Mutating a helical minibinder against a DUF6673 family protein

A tyrosine lay near the middle of the binding site, flanked by methionines and other nonpolar side chains on a largely helical surface. The target was a DUF6673 family protein from Ruminococcus gnavus, possibly a single domain of it, and the binder was an 87-residue, three-helix miniprotein. Every structure and outcome here came from computation, and none was measured in the laboratory.

Target sequence: DLENPELKERYGAELEKMKHVSEELPEGTALEQNKFLCGRVKQMFDAVFGKGTGDRVCGRGNDLLTCMAVYEQLITEQIRQDNQYNEIMGRLKMLSMENAPVEK

Starting binder sequence: MSRRRRERLERLLRKAFINFMEFRAIIRERLQELSEEAEEELEEAEEEAEEAMEEIEESEDEESIAMARRLRSTFRILRRYLRRNEN

The central tyrosine was the target's Tyr71, and the binder met the surface around it with its first and third helices. Each mutant was made from the current lead, the best design up to that point, and compared with it.

1. The binder's Gln32 was changed to Glu and its Ser59 to Thr, neither having had a steady contact with the target. The mutant was predicted to bind about as tightly as the starting design, which remained the current lead. The new side chains also stayed clear of the target, probably explaining the lack of effect.

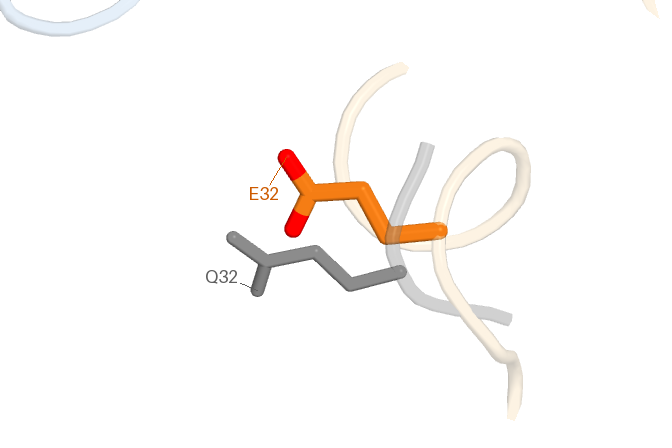
Gln32 to Glu, with the old side chain gray and the new one orange; target residues, blue in these close-ups, are too distant to appear here. In every panel, a dashed line is a polar contact in that particular model; the text goes by what most predictions agree on, which may be fewer bonds.

2. Arg14 went to Lys and Phe17 to Tyr. The arginine had lain against the target's Ala30, Gln33, Leu37 and Leu64 and hydrogen-bonded to Gln33 and Asn34, while the phenylalanine had nestled among the target's Leu37, Val41, Met68 and Tyr71. Predicted binding was far weaker, and no reliable bound structure emerged. Lysine offers fewer hydrogen-bond donors and tyrosine brings a hydroxyl into nonpolar surroundings, so either could have been responsible.

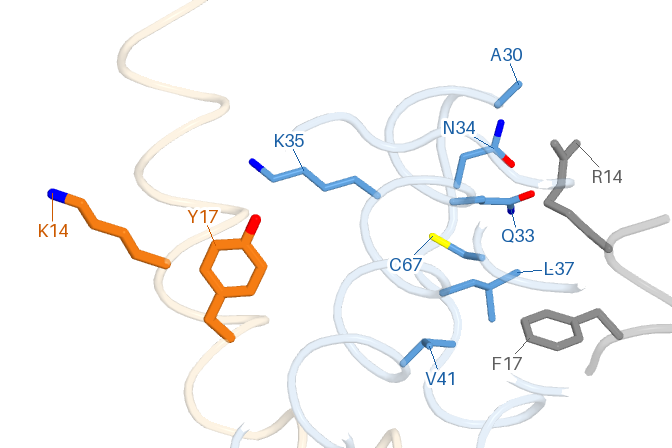
Arg14 to Lys and Phe17 to Tyr, overlaid on the earlier pose near the target's Gln33, Asn34, Leu37 and Val41.

3. Arg5, a first-helix residue with no lasting target contact, was changed to Glu. This mutant was predicted to bind more tightly and became the current lead. Glu5 made no contact either, but the binder's Glu41 gained a salt bridge to the target's Lys19, and its Glu29 packed against that lysine. The binder's Asn85 also hydrogen-bonded to the target's Asn86. Any benefit was presumably indirect.

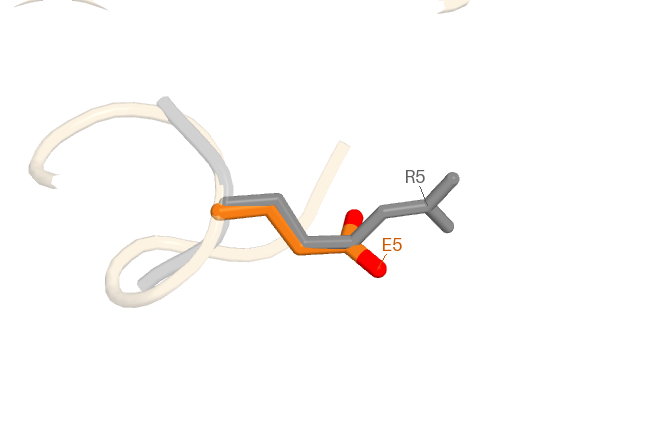
Arg5 to Glu, with no target residue near enough to draw.

4. Glu22 and Met67 both became Leu. The glutamate had touched the target's Lys19 and hydrogen-bonded to Ser22 and the Val21 backbone; the methionine had spanned the target's Leu65, Met68, Ala69 and Glu72. The pair was predicted to bind more weakly. Leu22 could form none of those hydrogen bonds, and Leu67 no longer reached the target's Glu72, leaving two plausible causes.

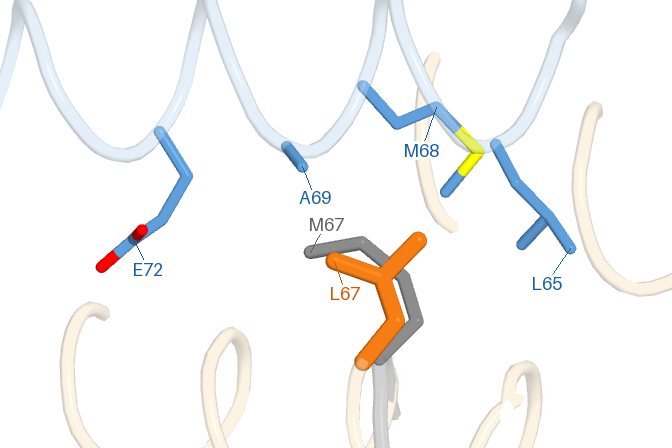
Met67 to Leu beside the target's Leu65, Met68, Ala69 and Glu72.

5. On the third helix, Tyr81 was changed to Leu. It had rested on the target's Ile79 and Asp82 and hydrogen-bonded to the aspartate. The prediction was for much weaker binding. Leu81 held no steady contact, suggesting that this edge of the site needed tyrosine's reach, its hydroxyl, or both.

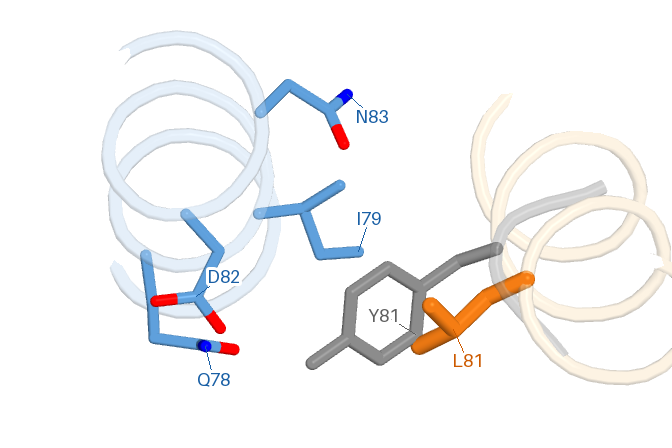
Tyr81 to Leu near the target's Gln78, Ile79, Asp82 and Asn83.

6. Phe17, in the pocket beside the target's Tyr71, went to Trp, and Glu41, which paired with the target's Lys19, went to Ile. The mutant was predicted to bind more weakly. Trp17 kept the old contacts and added the target's Cys38, Leu64 and Cys67, while Ile41 lost touch with the target. Either the larger ring crowded the pocket, or the missing salt bridge may have outweighed the extra packing.

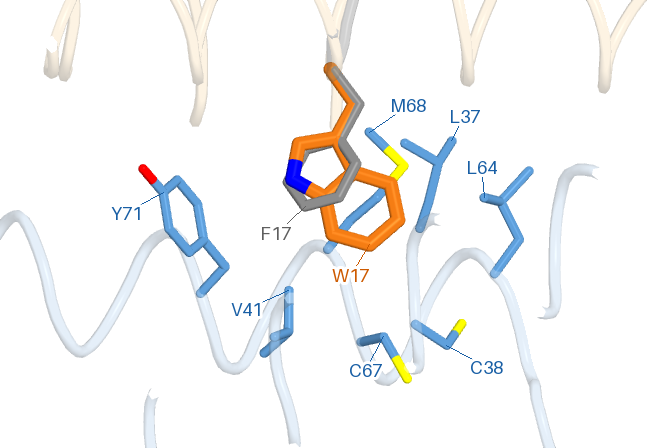
Phe17 to Trp among the target's Leu37, Cys38, Val41, Leu64, Cys67, Met68 and Tyr71.

7. Leu78, which lay against the target's Ile75 and Ile79, was changed to Tyr. Binding was predicted to be far weaker. Tyr78 touched the same isoleucines, but on the first helix the binder's Arg28 lost contact with the target's Gly12 backbone and Leu15. The bulky ring may have shifted how the binder sat.

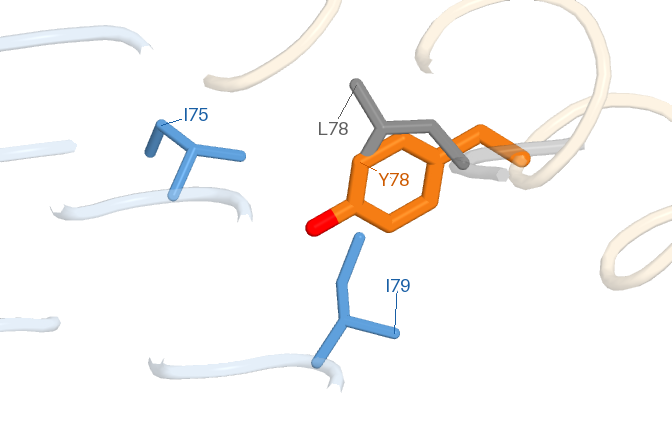
Leu78 to Tyr against the target's Ile75 and Ile79.

8. Glu10 was changed to Gln and Met21 to Ile. The glutamate had only grazed the target's Ala30, Asn34 and Leu64, whereas the methionine had packed against its Met18, Val21 and Tyr71. Predicted to bind more tightly, this mutant became the current lead, carrying both mutations forward with Glu5. Gln10 hydrogen-bonded to the target's Asn34, and Ile21 kept the methionine's partners with a less flexible side chain. Either change might have helped.

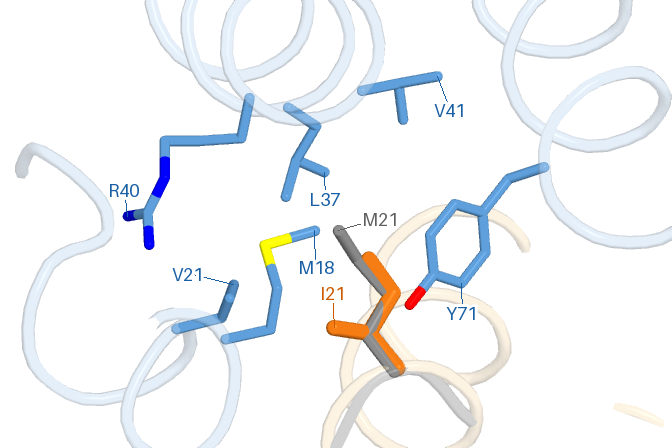
Met21 to Ile near the target's Met18, Val21 and Tyr71.

9. Leu13, in contact with the target's Leu65 and Met68, became Tyr. The mutant was predicted to bind much more weakly. Tyr13 had the same partners, so the contacts did not explain the drop, though a broad aromatic ring may have fitted less well than a compact leucine.

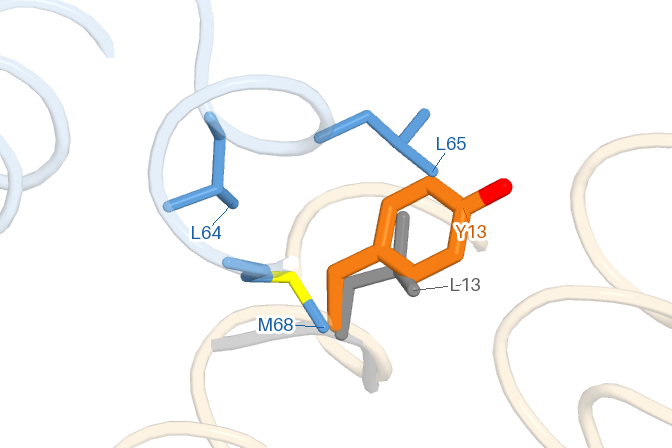
Leu13 to Tyr beside the target's Leu64, Leu65 and Met68.

10. Arg24 was changed to Lys. Its side chain had run along the target's Leu15 and Ile75 and hydrogen-bonded to Gln78. Far weaker binding was predicted, although Lys24 preserved both the charge and those contacts. The reason was unclear, but arginine's flat guanidinium group may have offered a fit that lysine's small amine could not.

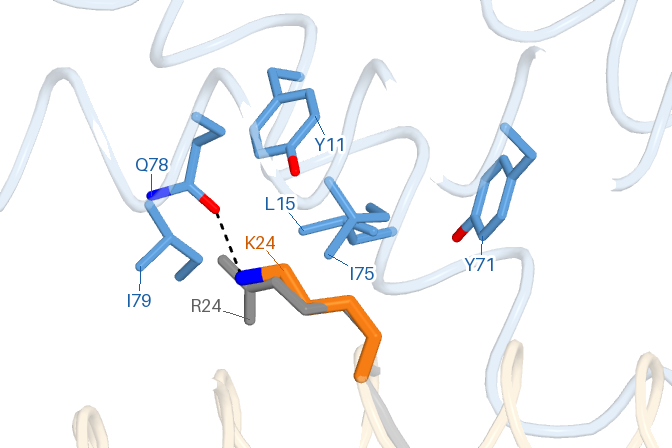
Arg24 to Lys near the target's Leu15, Ile75 and Gln78.

11. Phe17 went to Leu in the central pocket, and Arg28 went to Ser. The arginine had packed on the target's Gly12 and Leu15, hydrogen-bonded to the Gly12 backbone and formed a salt bridge with Glu16. The mutant was predicted to bind more weakly. Leu17 kept the target's Leu37 and Met68 but lost Val41 and Tyr71, and Ser28 merely brushed the target's Leu15. Both replacements were probably too short.

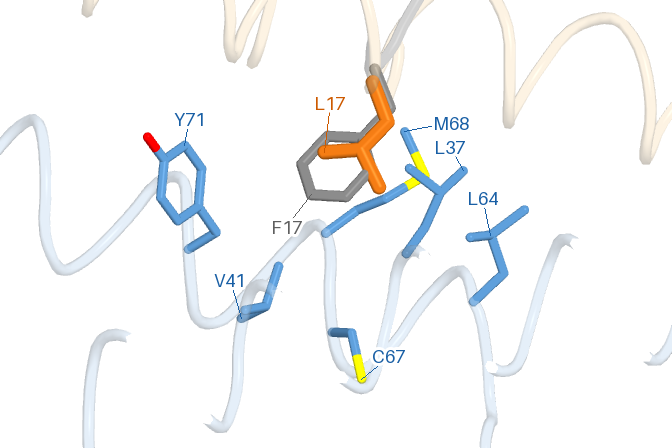
Phe17 to Leu among the target's Leu37, Val41, Met68 and Tyr71.

12. Ile18, which sat against the target's Val21, Ser22, Leu25 and Leu37, was changed to Tyr. Predicted binding weakened. Tyr18 retained only the target's Ser22 and Leu25, suggesting that the ring could not settle into the nonpolar space the branched isoleucine had filled.

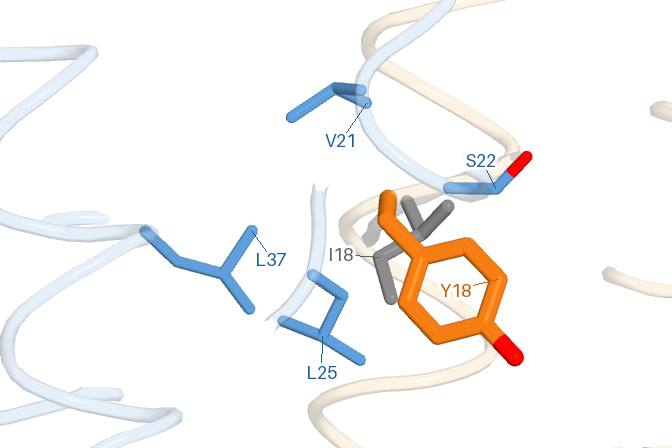
Ile18 to Tyr near the target's Val21, Ser22, Leu25 and Leu37.

13. Gln10, hydrogen-bonded to the target's Asn34, became Lys, and Glu63, resting on the target's Leu65, became Phe. Together they were predicted to bind far more weakly. Lys10 lost the hydrogen bond and only skimmed the target's Leu64, and Phe63 found no steady partner. The binder's Glu41 also lost its salt bridge, so the cost may have had several sources.

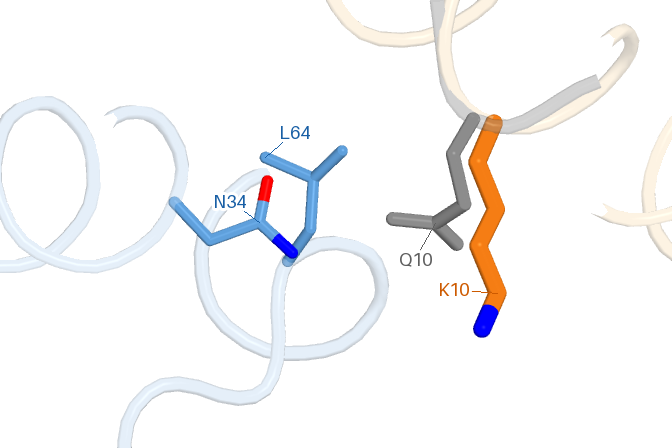
Gln10 to Lys near the target's Asn34 and Leu64.

14. Glu22, with its hydrogen bonds to the target's Val21 and Ser22, was changed to Leu on its own. This mutant was predicted to bind more weakly. Leu22 still touched the target's Lys19 and Val21, but the hydrogen bonds vanished, and the binder's Ile26, Glu29 and Glu41 all lost contacts with that lysine. The glutamate probably steadied this polar patch, which could also account for the result in mutant 4.

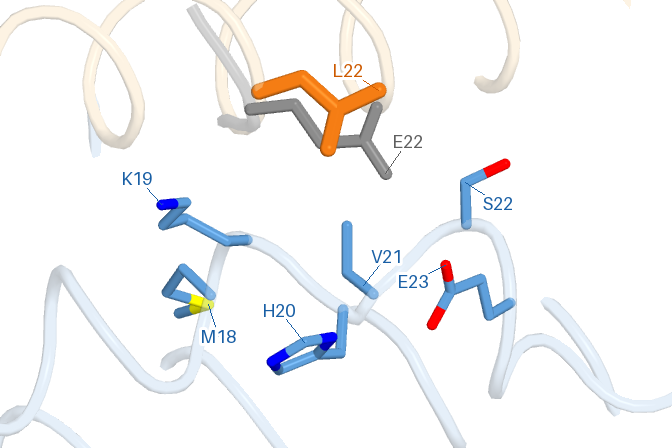
Glu22 to Leu beside the target's Lys19, Val21 and Ser22.

15. Thr74 went to Lys and Tyr81 to Gln. The threonine had touched the target's Glu72 and Thr76 and hydrogen-bonded to Glu72; the tyrosine had engaged the target's Ile79 and Asp82. The mutant was predicted to bind much more weakly. Lys74 gained a salt bridge to the target's Glu72 and a hydrogen bond to Thr76, but Gln81 made only glancing contacts. Given mutant 5, losing the tyrosine was the likelier cause.

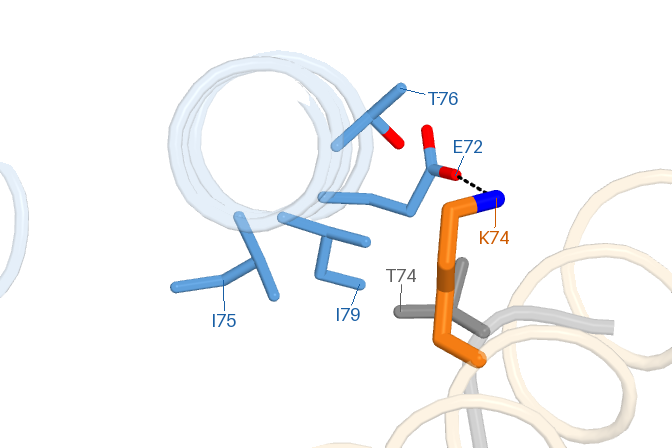
Thr74 to Lys near the target's Glu72, Ile75, Thr76 and Ile79.

16. Phe17, surrounded by the target's Leu37, Val41, Met68 and Tyr71, was changed to His. The prediction was far weaker binding, with no dependable placement of the binder. Histidine's smaller, polar ring probably suited this greasy pocket poorly, though the uncertain structure could not confirm that.

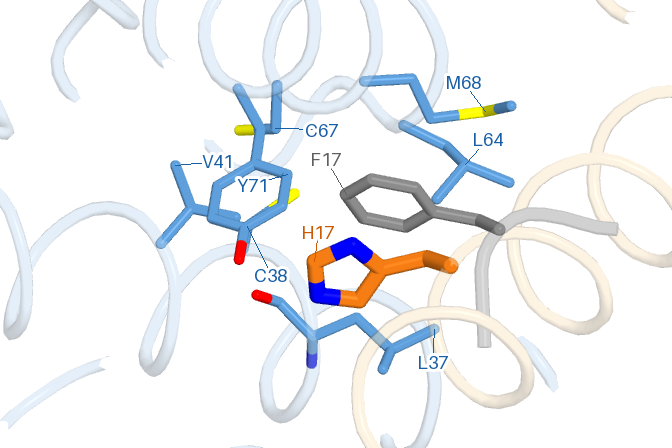
Phe17 to His, overlaid on the earlier pose among the target's Leu37, Val41, Met68 and Tyr71.

17. Gln10, the partner of the target's Asn34, was returned to Glu, and Leu13, against the target's Leu65 and Met68, became Phe. Binding was predicted to weaken greatly. Both new residues kept those contacts, but the binder's Glu63 and Met67 came away from the target's Leu65. Together with mutant 9, this suggested that position 13 tolerated aromatic rings poorly, although Glu10 may have contributed.

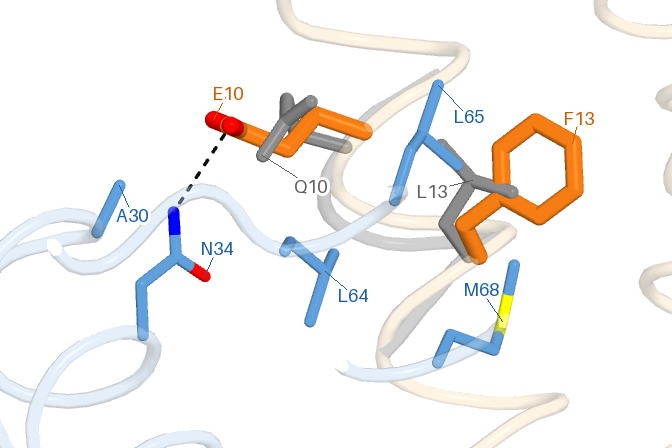
Gln10 to Glu and Leu13 to Phe near the target's Asn34, Leu65 and Met68.

18. Phe20 was changed to Leu and Arg24 to Trp. The phenylalanine had covered the target's Tyr71, Glu72 and Ile75, and the arginine had contacted its Leu15, Ile75 and Gln78. This mutant was predicted to bind far more weakly. Leu20 kept only the target's Ile75. Trp24 spread onto the target's Tyr11 and Ile79 and hydrogen-bonded to Tyr11 instead of Gln78, while the binder's Arg28 lost the target's Gly12. Lost central packing or the tryptophan's bulk could have been responsible.

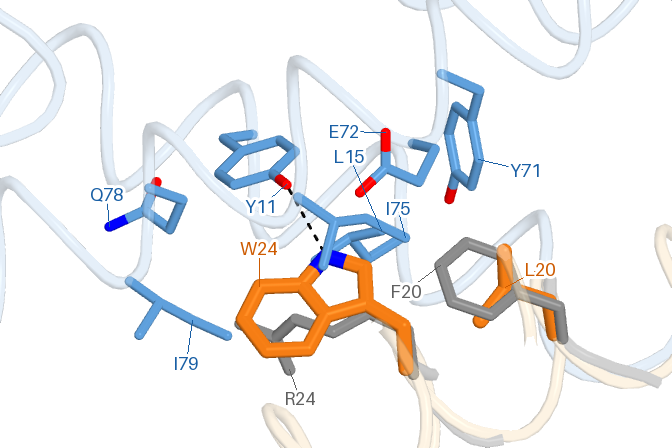
Phe20 to Leu and Arg24 to Trp near the target's Tyr11, Leu15, Tyr71, Ile75 and Gln78.

19. Phe17 became Tyr in the central pocket, and Arg28, which reached the target's Gly12, Leu15 and Glu16, became Asn. Much weaker binding was predicted. Tyr17 kept the pocket contacts, added the target's Leu64 and hydrogen-bonded to its Cys67 backbone, while Asn28 touched only the target's Leu15. Burying a hydroxyl may have been costly, as mutant 2 also hinted, but the arginine's lost polar contacts offered another explanation.

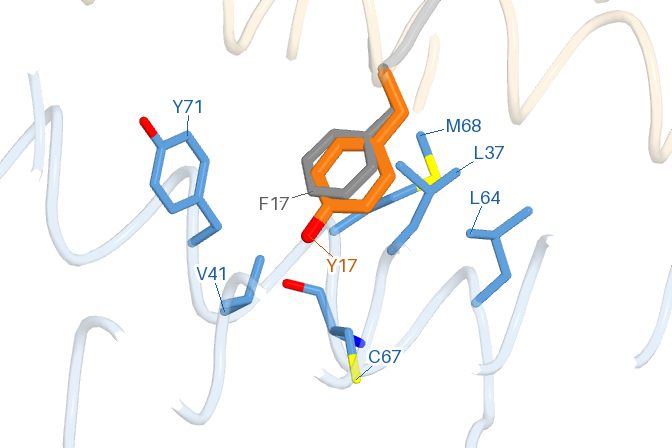
Phe17 to Tyr among the target's Leu37, Val41, Leu64, Cys67, Met68 and Tyr71.

The best design overall was mutant 8, carrying Arg5 to Glu, Glu10 to Gln and Met21 to Ile. It was predicted to bind far more tightly than the starting design, with a confidently modelled interface.

Final binder sequence: MSRRERERLQRLLRKAFINFIEFRAIIRERLQELSEEAEEELEEAEEEAEEAMEEIEESEDEESIAMARRLRSTFRILRRYLRRNEN

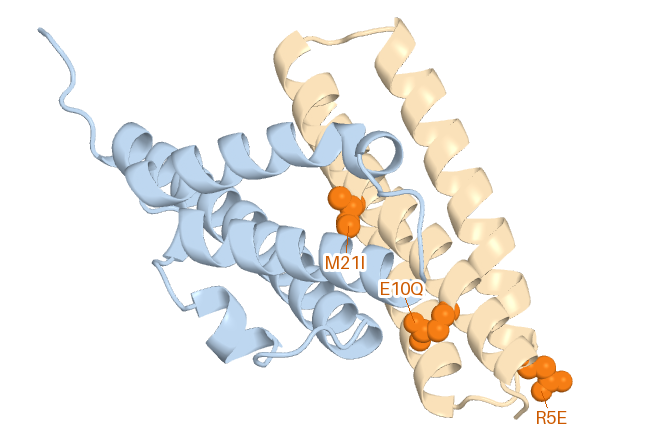
The final complex, with the target pale blue, the binder pale orange and the side chains that differ from the start shown as orange spheres.

For this target, the predictions favored a closely fitted nonpolar center. The binder's Phe17 filled the pocket beside the target's Tyr71, and every mutant that replaced it fared worse, though only histidine was tested alone. The binder's Phe20 and Ile21 also packed against that tyrosine. Around them, binder positions 13, 18 and 78 favored leucine or isoleucine over aromatic rings.

At the rim, the predictions favored side chains with reach and hydrogen-bonding ability: Arg24 toward the target's Gln78, Glu22 toward its Ser22, and Tyr81 toward its Ile79 and Asp82. The binder's Gln10, Arg14 and Arg28, and its glutamates around the target's Lys19, also seemed worth keeping, on less direct evidence, as did the noncontacting Glu5. The changes to avoid were polar rings in the central pocket, extra bulk on its flanks and lost hydrogen bonds at its edges. Even lysine in place of Arg24 was predicted to be costly, and added contacts alone did not ensure tighter predicted binding.